# Side-chain requirements of a nanobody against a CheY-like receiver domain

The surface covered by the binder combines helices with an exposed stretch of β-sheet, offering hydrophobic side chains, acidic groups and backbone available for hydrogen bonding. It belongs to a CheY-like receiver domain-containing protein from Sphingomonadales, and the binder is a nanobody (VHH) of 126 residues.

Target sequence: MHVLIIEDEPLIAMSIQDALEDAGATSFHIVENEADAVMSARDHRPGFITSDVQLKQGTGPAAVRTIRHELGEIPVIFVTATPERCIPCDPPGSVLAKPFANDDLGRAFREALAA

Starting nanobody: EVQLVESGGGVVQPGGSLRLSCAASGFTFSDYAMYWYRQAAGIERELIASIWSGGYTRYVKSVKGRFTISRDNSENTMYLQMNSLRAEDTGLYYCAKNVYPGIRIVDRYGRGFDYWGQGTLVTVSS

Backbone model:
């Protein structure tokens, strides 16, 4: 499964990659802003997205809206320090609070795929 | 004219060390993630190590603790220090350049890359 990671903090992006590799993902694009997220998805359609909410350039929610509009529905986990602002998330997606344990991300990933 | 030129391969005994270099030109080296791949006879080319533009590194399990990837942005060169070499490390070692500076690609087989070196041969003989 190919996963798009939208995260502008490199150590957090590496932690997400590690947790998802352990959960069975085999291919990744890692991007740091909204525009690159959209370009990445066009280049290689992801089966799953993990996304920060706030980025230095743009936002994860805006990237997800554009990607879904162009490429159809893709499961999303939003990874955020302020999960209470994602109740409900817009666009729709699962939410994971920062900081997170690898097992928590793996579980959220499996749950999002099952939904 | 993007060019990647690997060097430093050779014949070495098990337990020995080699240092590979990848000299890069034709692009802004410091903006791109760089990768080492290896290909043993009869096997698909496989990712062994990567280094991000910011200097963060990753390794596959089979080389972790034995190999060290590094880069010198002032010399446009990436390195691979290989220690505790084993017979199974024998193969052609390739460097690859990430396609887009803003998209860090992680792919075991290097699918989608458009620039590769010609490779440098490492032979670990008992």

All structures and binding outcomes here are computed, and none has been tested by experiment. Residues are numbered sequentially along each chain, without an antibody numbering scheme.

At the start, the nanobody's CDR2 loop lies mainly against the target helix bearing P10, M14 and D18, while CDR3 runs along the target strand containing F28 and I30. Each variant is made from, and compared with, the best design so far, called the current lead.

## 1. V106→T

In CDR3, V106 rests against target Q17 and F28 and forms a main-chain hydrogen bond with F28. The V106→T mutant is expected to bind less avidly than the current lead and is set aside.

Threonine preserves these contacts and adds a hydrogen bond to Q17. Elsewhere, binder R108 gains contact with target T26, and binder R104 loses its packing against target E32. The contacts do not readily explain the decline, although partly burying a hydroxyl may cost more than the new bond returns.

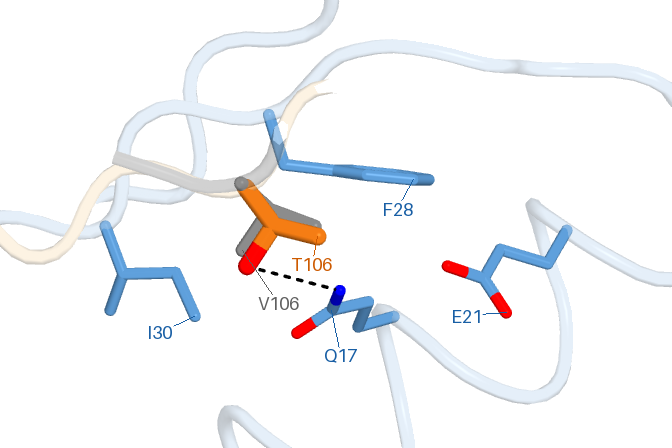
V106→T, with the old side chain in gray, the new one in orange, and target Q17, E21, F28 and I30 in blue. These views use one predicted model apiece and draw its polar contacts as dashes; some don't hold up in repeat predictions, and the text doesn't count them.

## 2. I103→Q

I103, also in CDR3, sits where strand meets helix, among target H29, V31, M39 and S40. With I103→Q on the binder, predicted binding falls sharply relative to the current lead, so isoleucine stays.

Glutamine retains only the V31 contact. Binder D107 now meets target S27, while binder R104 no longer packs against target E32. A flexible, polar amide is probably a poor substitute for a branched hydrocarbon in this partly hydrophobic site.

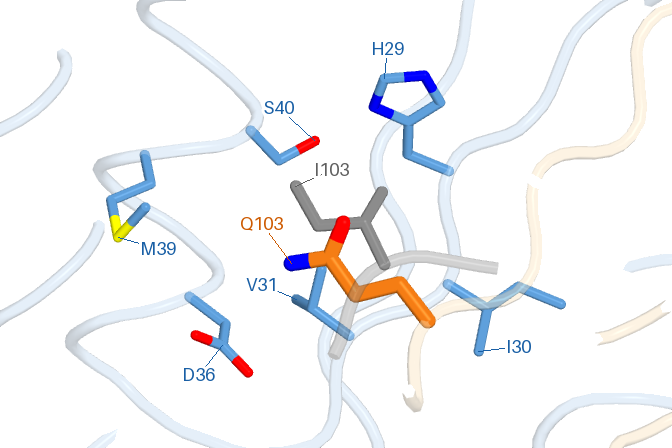
I103→Q beside target H29, V31, M39 and S40.

## 3. I103→H

Histidine now replaces the same isoleucine, which bridges target H29 and V31 to M39 and S40. Versus the current lead, I103→H is predicted to bind far worse and is discarded.

No reliable bound arrangement emerges, so there are no contacts to interpret. The rigid, polar ring may fit badly into the space that isoleucine fills.

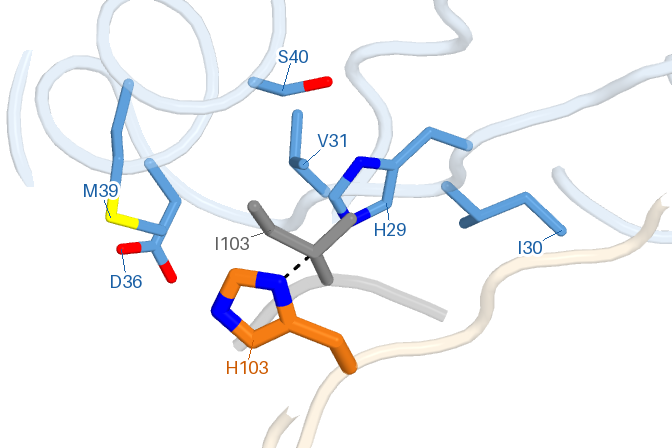
I103→H, shown with target H29, V31, M39 and S40.

## 4. W52→F

W52 in CDR2 spans target P10 and M14 on the helix and I30 on the strand. As a result of W52→F, predicted affinity declines, and the current lead keeps tryptophan.

Phenylalanine makes no persistent contact with the target. Binder Y56 and R104 also lose their packing against target L11 and E32, respectively, although binder R108 reaches target T26. The larger indole ring appears necessary to cover the distance between helix and strand.

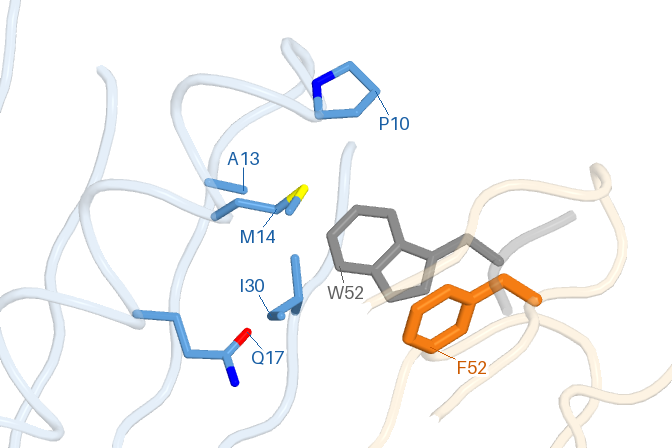
W52→F near target P10, M14 and I30.

## 5. R58→K

R58 in CDR2 lies along target M14 and Q17 and forms salt bridges with D18 and E21. When R58→K is modelled, the binder outperforms the current lead, and the mutation is carried forward.

Lysine keeps the packing and the D18 salt bridge but gives up the bridge to E21. The contacts alone do not account for the gain. One possibility is that the smaller charged group is more easily accommodated against this helix.

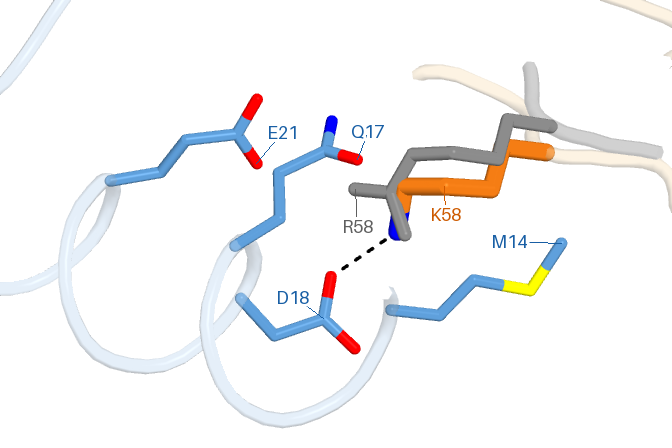
R58→K with target M14, Q17, D18 and E21.

## 6. Y100→S

Y100 in CDR3 leans against M39 on a target helix. The prediction for Y100→S is impaired binding, so tyrosine is retained.

Serine has no lasting contact with the target. Aromatic rings pair well with methionine, and the short replacement probably cannot reach this part of the surface.

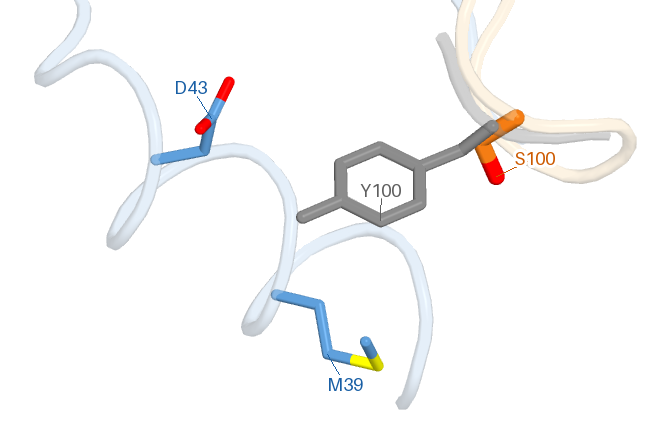
Y100→S near target M39 and D43.

## 7. R104→Y

In the current lead, R104 of CDR3 forms a backbone hydrogen bond with target I30 and a salt bridge with E32. The R104→Y mutant is expected to bind more avidly and becomes the current lead, which now carries R58→K + R104→Y.

Tyrosine maintains the backbone bond and lays its side chain against I30, while the salt bridge disappears. Covering this hydrophobic residue with a ring seems to be worth more than the charge pair, which must compete with water.

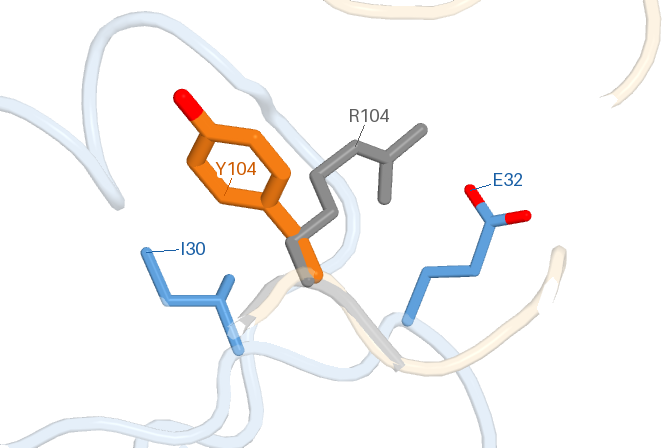
R104→Y beside target I30 and E32.

## 8. Y104→E

Glutamate replaces the newly introduced Y104, which engages target I30 through both backbone and side chain. With Y104→E on the binder, computed binding is far below that of the current lead, and tyrosine stays.

The backbone bond survives, but the packing against I30 is gone. A salt bridge from binder K58 to target E21 and a backbone bond from binder R108 to target T26 fail to compensate. Besides covering I30 poorly, glutamate may be repelled by nearby target E32.

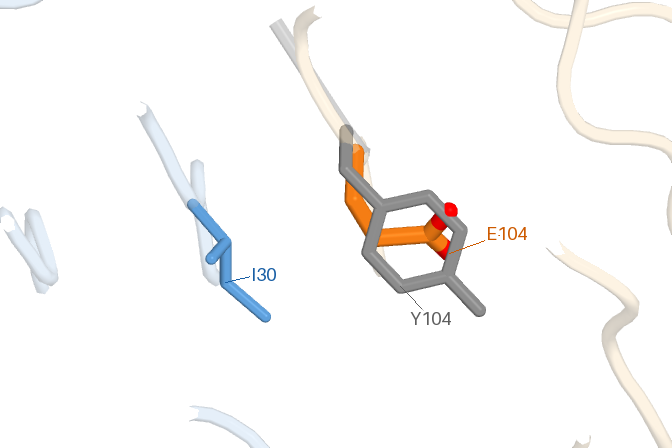
Y104→E with target I30.

## 9. Y104→S

This variant exchanges the same tyrosine, with its ring against target I30, for a small, uncharged residue. Versus the current lead, Y104→S is predicted to bind much worse and is not kept.

The complex cannot be modelled with confidence. Since neutral serine also fares badly, negative charge is unlikely to be the only liability here. Tyrosine and arginine both offer more surface for covering I30 than serine or glutamate, which may explain their advantage.

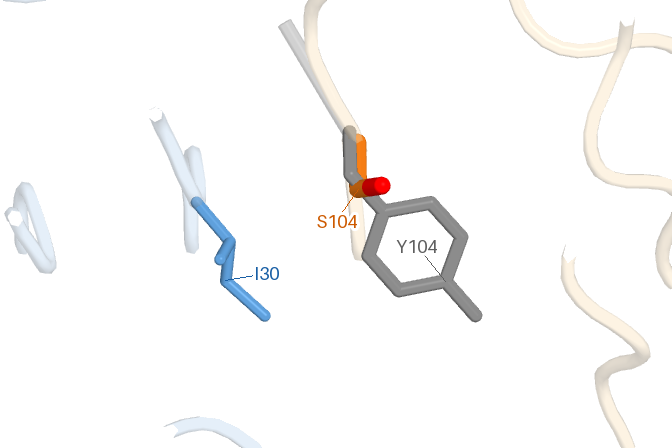
Y104→S, shown with target I30.

## 10. Y56→V

Y56 in CDR2 covers P10, L11 and M14 on the target helix. As a result of Y56→V, predicted affinity is neither appreciably gained nor lost, and the current lead stands.

Valine still touches P10 and M14 but no longer reaches L11. This patch apparently accepts a smaller hydrophobic side chain in place of a ring.

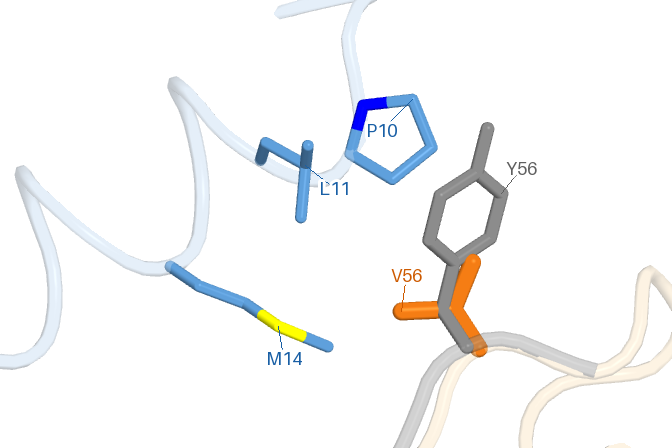
Y56→V beside target P10, L11 and M14.

## 11. T57→V

The neighbouring CDR2 residue, T57, only grazes target M14. With T57→V, the modelled binder performs much like the current lead, so threonine remains.

Valine is just as marginal to the interface. Exchanging a hydroxyl for a methyl group preserves the shape of the side chain and probably changes little that the target encounters.

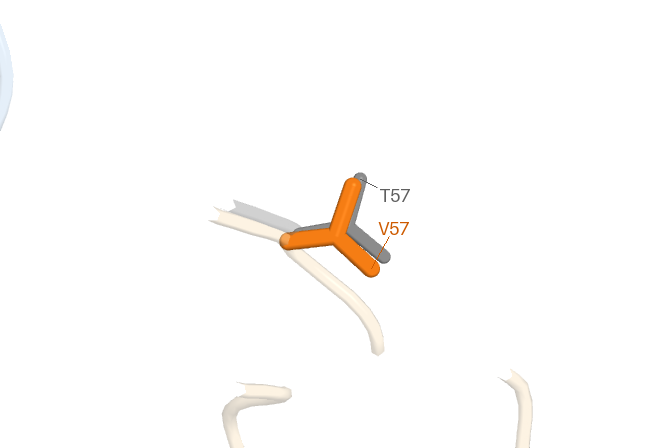
T57→V, with no target residue near enough to be drawn.

## 12. I103→S

Serine replaces I103 in its CDR3 site among target H29, V31, M39 and S40. The prediction for I103→S is impaired binding, and the variant is dropped.

Serine touches H29 and V31 and hydrogen-bonds to H29, which binder Y100 now also contacts. It does not reach M39 or S40. The penalty is milder than those of glutamine and histidine, albeit in a later lead. A small polar residue may fit more easily than a large one, but none of them seems to fill the site as isoleucine does.

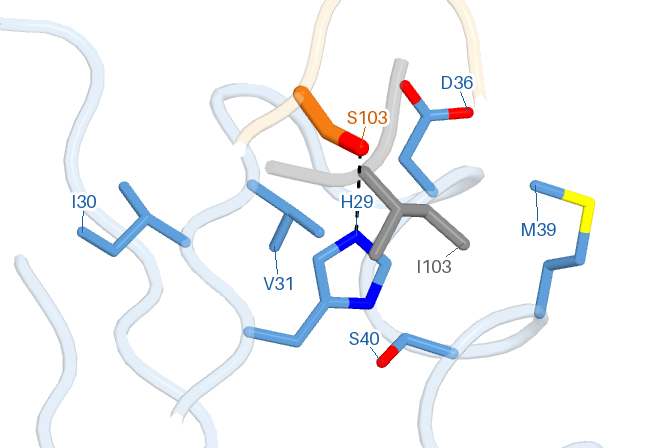
I103→S with target H29, V31, M39 and S40.

## 13. K58→G

K58 in CDR2 lies against target M14 and Q17 and pairs with D18. The K58→G mutant is expected to bind less avidly than the current lead, which keeps lysine.

Glycine sustains none of these interactions, although binder R108 gains packing and a backbone bond with target T26. The loss suggests that a side chain is needed to reach this acidic helix, with lysine serving better than arginine.

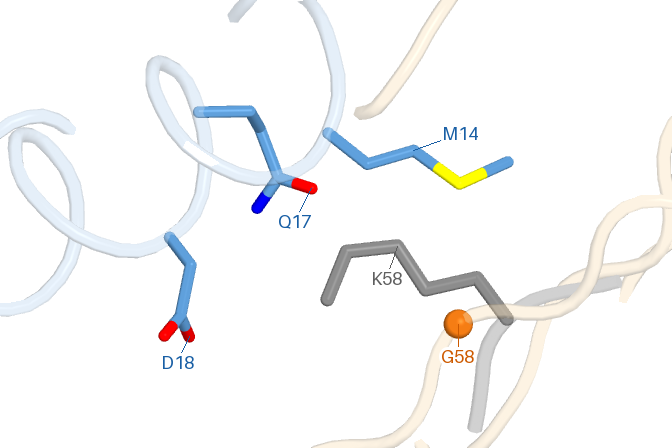
K58→G near target M14, Q17 and D18.

## 14. Y56→F

This mutation removes the hydroxyl from Y56, the CDR2 residue over target P10, L11 and M14. With Y56→F on the binder, predicted binding is essentially flat, and the current lead is unchanged.

Phenylalanine contacts P10 and L11 but not M14. Together with the valine variant, this suggests that some hydrophobic cover suffices and that the hydroxyl contributes little.

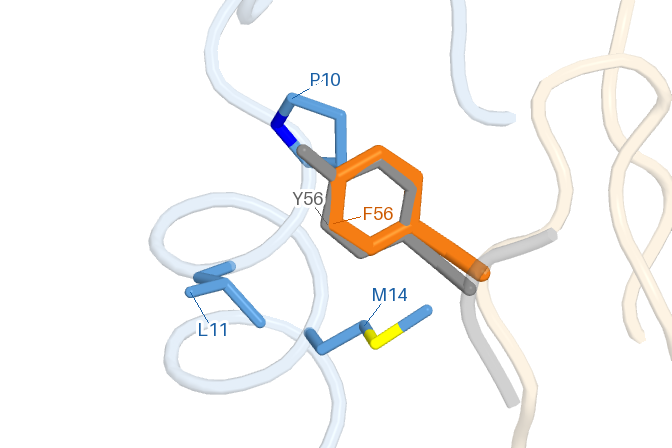
Y56→F with target P10, L11 and M14.

## 15. G102→N

G102 in CDR3 makes only glancing contact with target I30, V31 and D36. Versus the current lead, G102→N is predicted to bind better, and it is carried forward alongside R58→K + R104→Y.

Asparagine rests against D36 on the target helix and hydrogen-bonds to it. Its amide is a suitable donor for a carboxylate and plausibly uses space that glycine leaves empty. Binder R108 also gains a backbone bond with target T26, but that bond appears in weaker variants too and does not by itself ensure a gain.

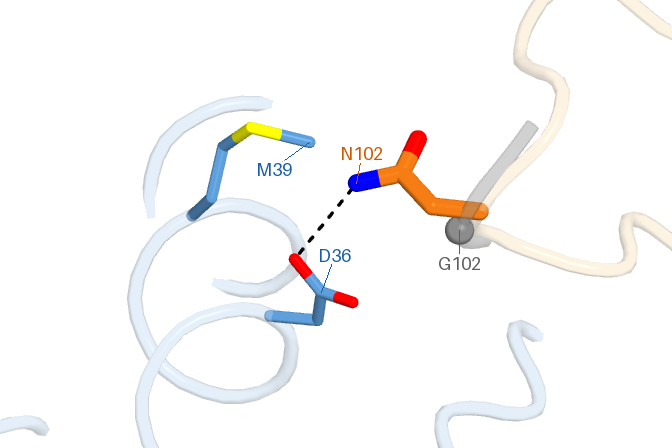
G102→N beside target D36 and M39.

## 16. R111→Y

R111, further along CDR3, lightly brushes target T26 and S27. As a result of R111→Y, computed affinity is about unchanged, and arginine is retained.

Tyrosine forms no consistent contact with the target. The position is probably too peripheral for this exchange of a charge for a ring to matter.

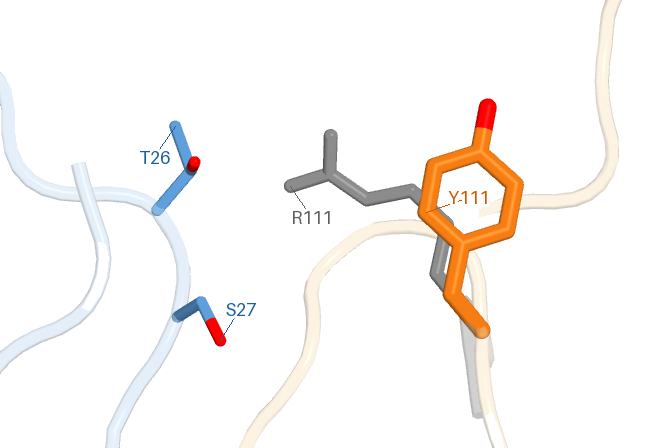
R111→Y near target T26 and S27.

## The resulting design and the target's preferences

The best design overall is R58→K + G102→N + R104→Y. It is predicted to bind far better than the starting nanobody, and its interface is modelled with confidence.

Final nanobody: EVQLVESGGGVVQPGGSLRLSCAASGFTFSDYAMYWYRQAAGIERELIASIWSGGYTKYVKSVKGRFTISRDNSENTMYLQMNSLRAEDTGLYYCAKNVYPNIYIVDRYGRGFDYWGQGTLVTVSS

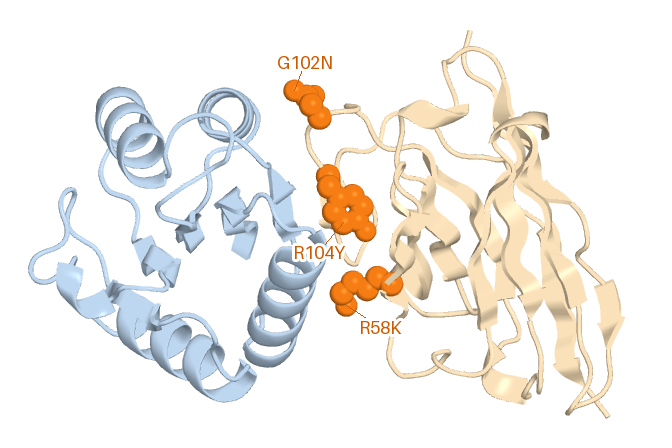
The final complex, with the target in pale blue, the binder in pale orange, and the side chains that differ from the start as orange spheres.

The predictions favor a CDR3 that pairs with the target backbone, with binder Y104, V106 and R108 hydrogen-bonded to target I30, F28 and T26, respectively. Along this stretch, the preferred side chains offer nonpolar surface: isoleucine at 103 between strand and helix, tyrosine at 104 over target I30, and valine at 106. Binder I105 adds packing against target H29. Polar contacts flank this core, most notably from an asparagine at 102 to target D36. In the final model, binder Y100 hydrogen-bonds to target D43 in place of its earlier M39 contact, and binder D107 bonds to target S27.

On the CDR2 side, the predictions favor tryptophan at 52, an aromatic or hydrophobic residue at 56, and lysine at 58 facing target D18. Framework K61 forms a further salt bridge with target D22, though no variant tests its value. Binder positions 56, 57 and 111 tolerate the substitutions tried.

The changes to avoid, on these predictions, are polar replacements at 103 or 106, glutamate or serine at 104, and side chains too short to reach the target at 52, 58 or 100. A new hydrogen bond appears to help where it fills unused space, as at 102, but not where it comes at the expense of a well-placed hydrophobic residue.